# Editing a minibinder against a Heterodera cellulose binding protein

The target was a cellulose binding protein from Heterodera.

Target sequence: MNWMHYCLIACFSIYYFNTVESSTINSVTVQVNKIENNEKGRQFNLKFTNQVYERVCHVDFRVDLPDTAKLDKYSKMVPIPDTCGQYALPKSLDLLPGETFDAQLTLLGHDGKPNVTVLNTNNIPTSKQCKK

Starting binder: SLEKTLKLLVGRAKKAKSTEEFKEVFSLFYEVMKRNRVENSREVREAYAELKAAFEEFLAKKNQ

Here is the predicted structure of the unmutated complex.
Amino acid sequence: MNWMHYCLIACFSIYYFNTVESSTINSVTVQVNKIENNEKGRQFNLKFTNQVYERVCHVDFRVDLPDTAKLDKYSKMVPIPDTCGQYALPKSLDLLPGETFDAQLTLLGHDGKPNVTVLNTNNIPTSKQCKK
Amino acid sequence: SLEKTLKLLVGRAKKAKSTEEFKEVFSLFYEVMKRNRVENSREVREAYAELKAAFEEFLAKKNQ
Repeated sequence: MNWMHYCLIACFSIYYFNTVESSTINSVTVQVNKIENNEKGRQFNLKFTNQVYERVCHVDFRVDLPDTAKLDKYSKMVPIPDTCGQYALPKSLDLLPGETFDAQLTLLGHDGKPNVTVLNTNNIPTSKQCKK
Repeated sequence: SLEKTLKLLVGRAKKAKSTEEFKEVFSLFYEVMKRNRVENSREVREAYAELKAAFEEFLAKKNQ
């Protein structure tokens, strides 16, 4: 299959879709996995997966820590102002069906792992583009 | 992941009941190919073959 096929498919489909947006609850799941690191606090990867046939443009989530842990560092996630422990994935987020996005955090302390709960998503039809 | 995305596209194509739905699937397939830069992989060719077969079957039934 060559670039001409890809171009024909794209041209054909652009004219066809002006569908209404829909949102679904809990369309994104998160998997928390420990990254081994003996010299620092404990590092974790947060893997968000789009489970539905929609485009996901926004994810808000909450991180609940064990009583003995404190958040040290984070990346690829943005604190939500005036909240305690709530974050958003970056504004550039654009997850197609089945795609994943990885964020990271590091805890101080010896025990437990973060409990991560997806709070909110912004889903649109796959034919549309995420707005900034 | 690419594998999960392609499975969702093929699944959607097999359930599609209108030309509009097939156009969405093919448009998304193109966007996926561009993002992953995997134009000639076996996985992509197999998925495209399944998408095409589903569309041809739909057309055959629509023309009855």

Every structure and binding outcome I describe was computed, and none was measured.

## The second helix

The first variant was Leu28Phe. The binder's Leu28 packed against the target's Tyr53, Leu96, Pro97 and Thr126. Predicted binding deteriorated versus the starting design. No reliable pose emerged, perhaps because a rigid aromatic ring was too bulky for that space.

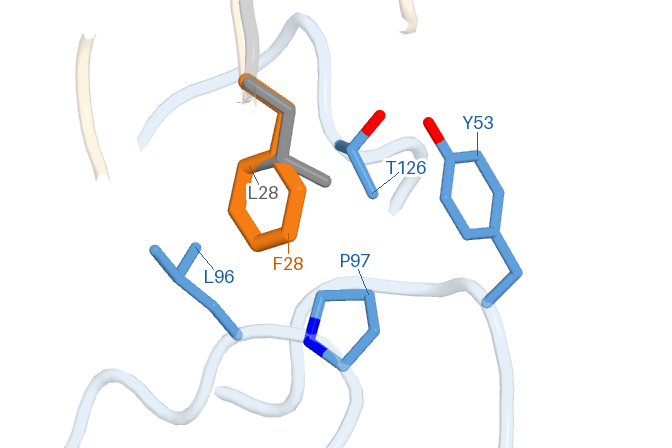
Leu28Phe, overlaid on the earlier pose near Tyr53, Leu96, Pro97 and Thr126, with the old side chain gray, the new one orange and target residues blue. The close-ups each come from a single predicted structure, whose polar contacts are dashed; some don't hold up in repeat predictions, and the text doesn't count them.

Next door came Ser27Asp, at a serine with no consistent target contact. I'd call it a winner for predicted binding, and it was carried forward. The aspartate made no lasting contact either, so the contacts leave this gain unexplained.

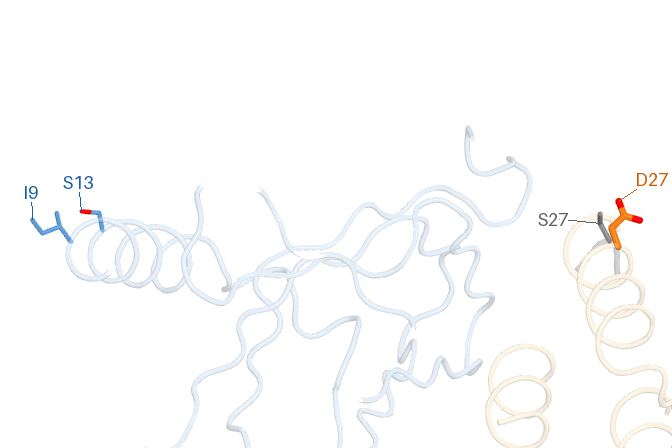
Ser27Asp, with the target's Ile9 and Ser13.

## The N-terminus and first helix

Ser1Arg changed the binder's opening loop, where the serine's backbone hydrogen-bonded to the backbone of the target's Gly98. Bearing this edit, the binder was predicted to bind far less strongly. Its placement became uncertain. Arginine can make the same backbone bond, so I suspect its long side chain was hard to accommodate.

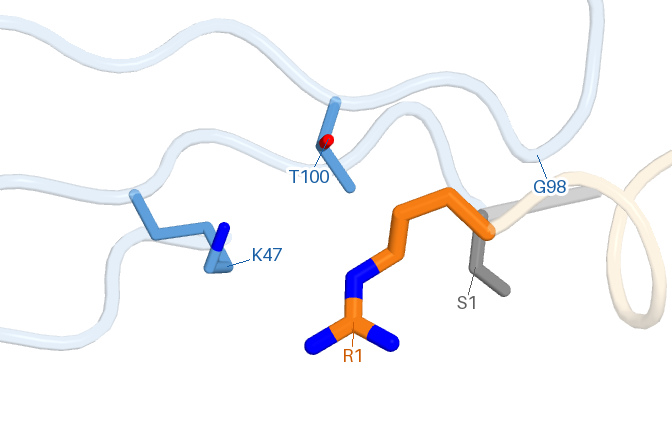
Ser1Arg, overlaid on the earlier pose near the target's Lys47, Gly98 and Thr100.

Leu8Lys replaced a first-helix leucine that rested on the target's Pro97. Computed binding fell sharply versus the best design so far, and no convincing pose remained. A proline ring offers a nonpolar surface, probably a poor partner for a charge.

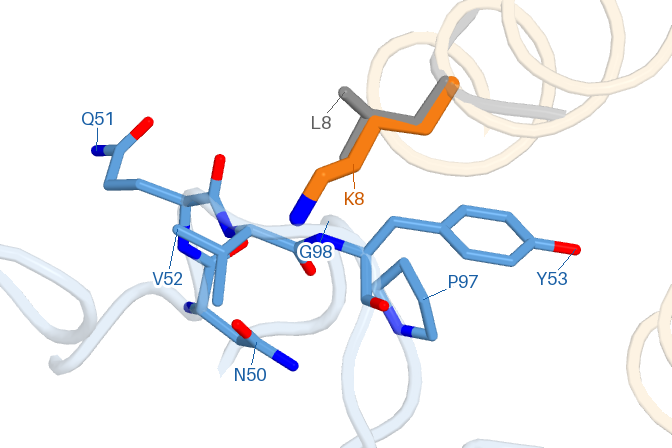
Leu8Lys, overlaid on the earlier pose near the target's Gln51, Val52, Tyr53 and Pro97.

Leu8Trp put a large aromatic in place of that same leucine. I'd call it a heavy loser for predicted binding. Again the complex could not be modelled with confidence, which suggests that size mattered here as well as hydrophobicity.

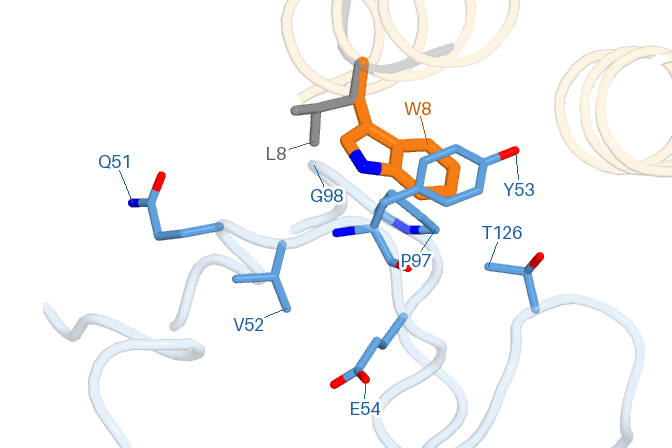
Leu8Trp, overlaid on the earlier pose near the target's Val52, Tyr53 and Pro97.

One turn earlier came Thr5Leu. The threonine hydrogen-bonded to the backbone of the target's Pro97 and Glu99, and also leaned on the proline. With leucine, the binder was expected to bind much more weakly, and it had no dependable pose. Losing the hydroxyl likely left those backbone groups without a partner.

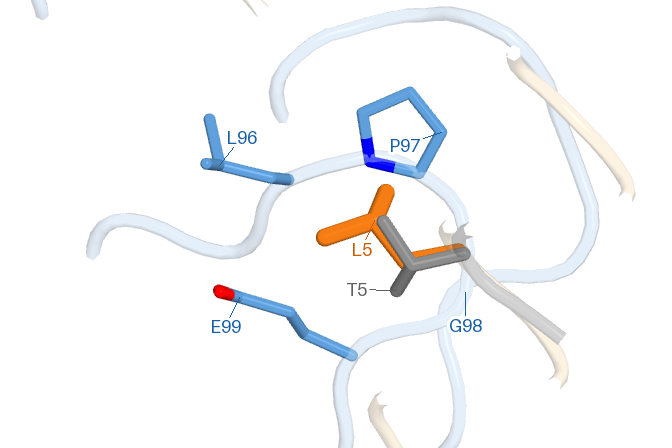
Thr5Leu, overlaid on the earlier pose near the target's Leu96, Pro97, Gly98 and Glu99.

## Around the target's Tyr53 and Thr126

Leu28Ala shortened the binder residue that sat among the target's Tyr53, Leu96, Pro97 and Thr126. Predicted binding dropped steeply, with no settled pose. A lone methyl group was presumably too little to fill the space.

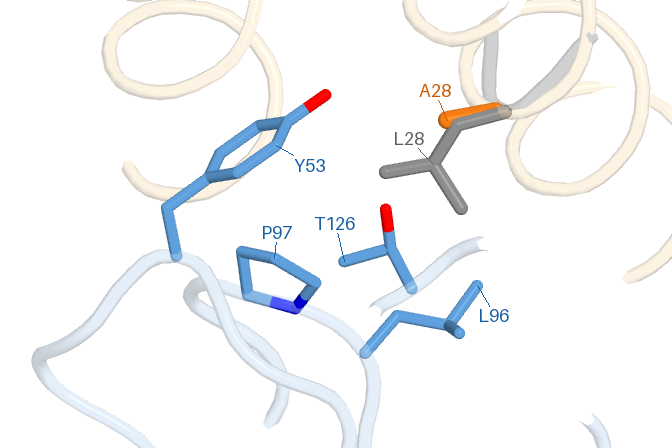
Leu28Ala, overlaid on the earlier pose near the target's Tyr53, Leu96, Pro97 and Thr126.

Glu24Asp trimmed a second-helix glutamate that lay against the target's Ser127. I'd count it a winner in the predictions, and it joined Asp27 in the best design so far. The aspartate only grazed the target's Tyr53 and Ser127. A shorter acid may have fitted more comfortably, but such light contacts explain little.

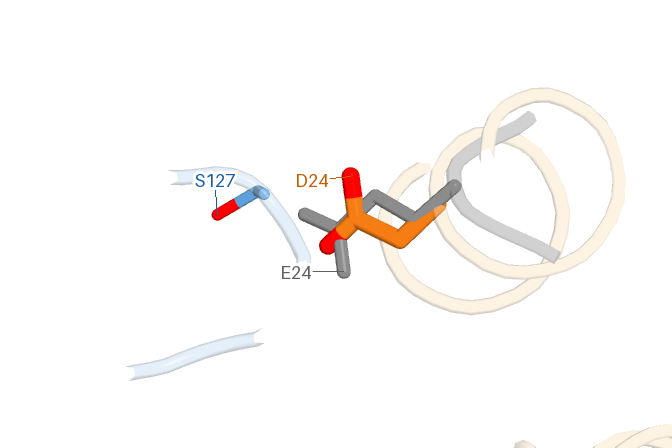
Glu24Asp, with the target's Ser127.

Back on the first helix, Leu9Lys replaced a leucine that packed against the target's Tyr53. Carrying lysine, the binder was predicted to bind far less strongly. No trustworthy pose was found; perhaps a long, charged side chain sat badly beside that ring.

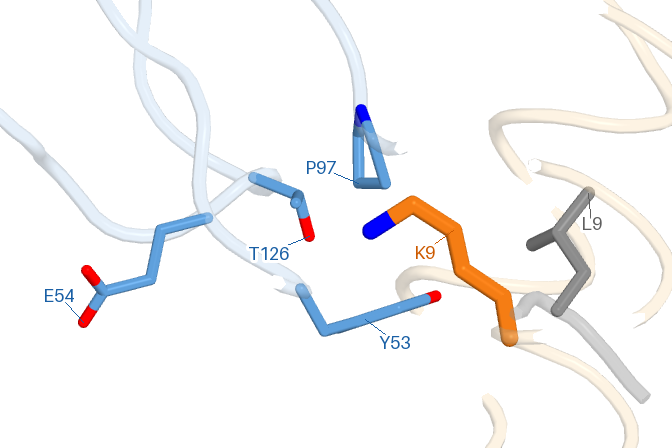
Leu9Lys, overlaid on the earlier pose near the target's Tyr53, Glu54, Pro97 and Thr126.

Leu28Val returned to the leucine touching the target's Tyr53, Leu96, Pro97 and Thr126. Computed binding improved greatly over the best design so far, and the edit was kept.

Valine retained only the contacts with Pro97 and Thr126, but its neighbors changed too. The binder's Asp24 gained hydrogen bonds to the target's Tyr53 and Thr126, and its Leu8 reached the target's Val52. Meanwhile, the binder's Lys4 stopped packing on the target's Thr49, and Thr5 stopped packing on Pro97. My reading is that valine let the helices settle more snugly while still filling space that alanine could not.

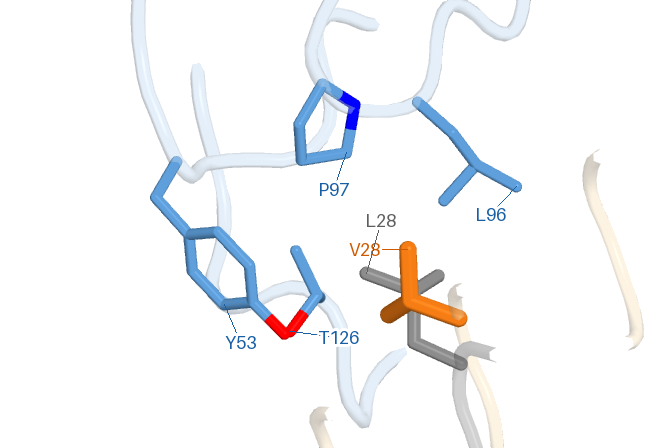
Leu28Val, with the target's Tyr53, Leu96, Pro97 and Thr126.

## Beside the target's Pro97 and Gly98

Ser1His revisited the serine whose backbone paired with the target's Gly98. I'd call it a loser for predicted binding. Histidine held no consistent contact, so the backbone bond was gone. Taken with arginine, this suggests that large side chains disturbed the pairing.

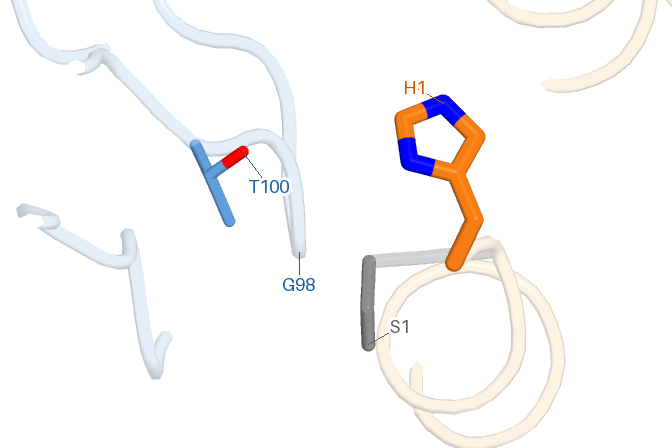
Ser1His, with the target's Gly98 and Thr100.

Thr5Asn exchanged one polar residue for another, where threonine still hydrogen-bonded to the backbone of the target's Pro97. With asparagine, the binder was expected to bind far more weakly, and its pose was unresolved. An amide can also donate hydrogen bonds, so threonine's particular reach and shape probably mattered.

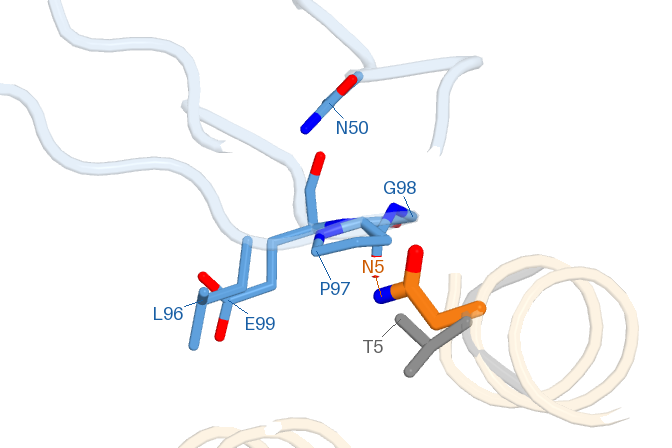
Thr5Asn, overlaid on the earlier pose near the target's Asn50, Pro97, Gly98 and Glu99.

Val28Phe replaced the valine lying against the target's Pro97 and Thr126. Predicted binding deteriorated severely versus the best design so far. As before, phenylalanine gave no credible pose, consistent with a site too tight for a ring.

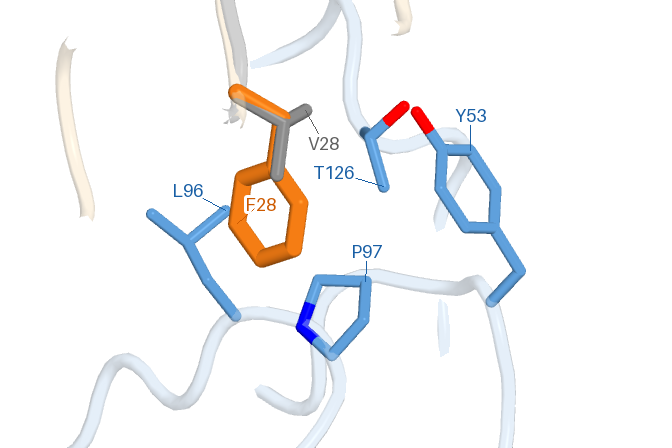
Val28Phe, overlaid on the earlier pose near the target's Tyr53, Leu96, Pro97 and Thr126.

## Along the target's Gln51 and Tyr53

Val25Ala shrank a second-helix residue that just brushed the target's Tyr53. I'd call it a major loser in the predictions, and it left no reliable pose. So faint a contact hardly explains that. The valine may instead have supported the packing between the binder's own helices.

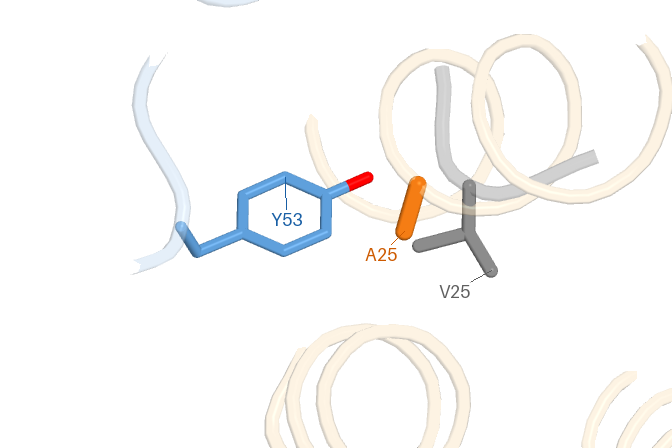
Val25Ala, overlaid on the earlier pose near the target's Tyr53.

Lys4Leu changed a first-helix lysine that hydrogen-bonded to the target's Gln51 and packed against both Gln51 and Gly98. Bearing leucine, the binder was predicted to bind more strongly, and this became the best design so far. The hydrogen bond disappeared, while both packing contacts stayed. Apparently the useful part of lysine was its hydrocarbon stem, which leucine could replace without bringing a charge.

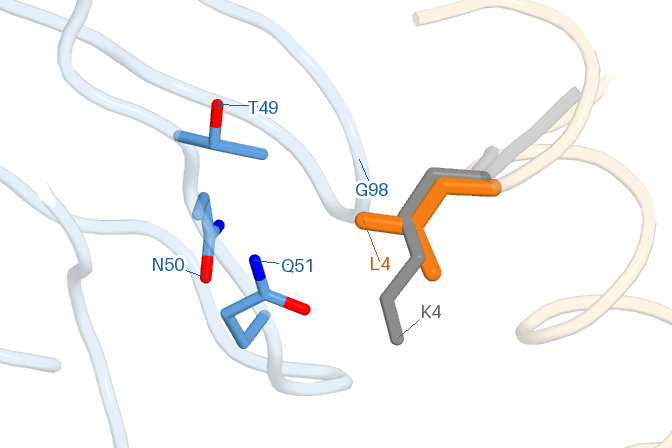
Lys4Leu, with the target's Thr49, Asn50, Gln51 and Gly98.

Leu9Thr put a small polar residue in place of the leucine on the target's Tyr53. Computed binding held about steady, and Leu9 was retained. Threonine scarcely reached the ring, but the binder's Val28 now packed against it, which may have compensated.

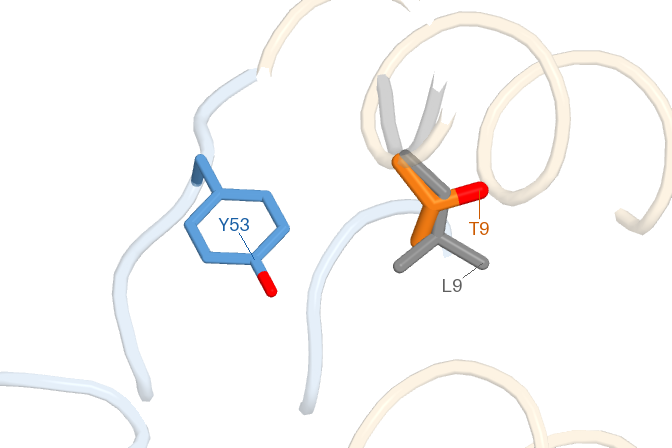
Leu9Thr, with the target's Tyr53.

Leu9Trp offered the target's Tyr53 an aromatic partner instead of that leucine. I'd call it a heavy loser for predicted binding. Tryptophan made only glancing contact with the tyrosine, and the binder shifted on the target. With threonine tolerated and lysine not, the likely lesson is that this position had little room for long or bulky side chains.

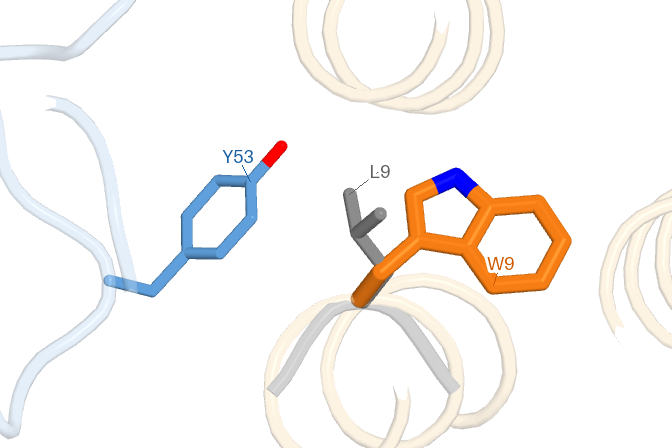
Leu9Trp, with the target's Tyr53.

## What this target wants from a binder

The best design overall carried Lys4Leu, Glu24Asp, Ser27Asp and Leu28Val. It was predicted to bind far better than the start, with a confidently modelled interface.

Final binder: SLELTLKLLVGRAKKAKSTEEFKDVFDVFYEVMKRNRVENSREVREAYAELKAAFEEFLAKKNQ

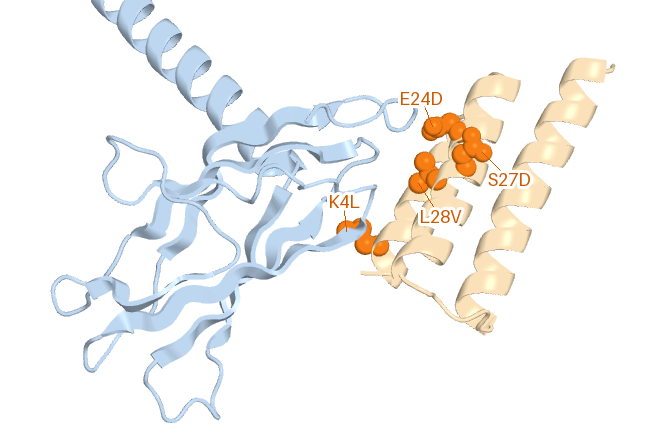
The final complex, with the target pale blue, the binder pale orange and the side chains that differ from the start as orange spheres.

The predictions favor medium-sized aliphatic side chains over the target's surface around Pro97 and Tyr53. On the binder, that means Leu4 against Gln51 and Gly98, Leu8 against Gln51, Val52 and Pro97, and Val28 against Pro97 and Thr126. Position 9, beside Tyr53, accepts leucine or threonine, and Val25 is worth keeping despite its marginal contact.

They also favor compact polar residues in specific places: the binder's Ser1 and Thr5 bond to the target's backbone at Gly98 and Pro97, and Asp24 bonds to Tyr53 and Thr126. Asp27 is preferred for reasons that remain unclear.

Other modelled contacts were never tested by an edit. The binder's Glu31 formed a salt bridge with the target's Arg55, and its Arg35 formed salt bridges with Asp94 and Glu99, despite also lying near Arg55. The binder's Arg12 packed on Tyr53, Val32 packed on Leu96 and Glu99, and Asn36 hydrogen-bonded to Glu99.

Finally, the predictions argue against aromatic bulk at binder positions 8, 9 and 28, lysine at 8 or 9, alanine at 25 or 28, arginine or histidine at 1, and trading Thr5 for leucine or asparagine.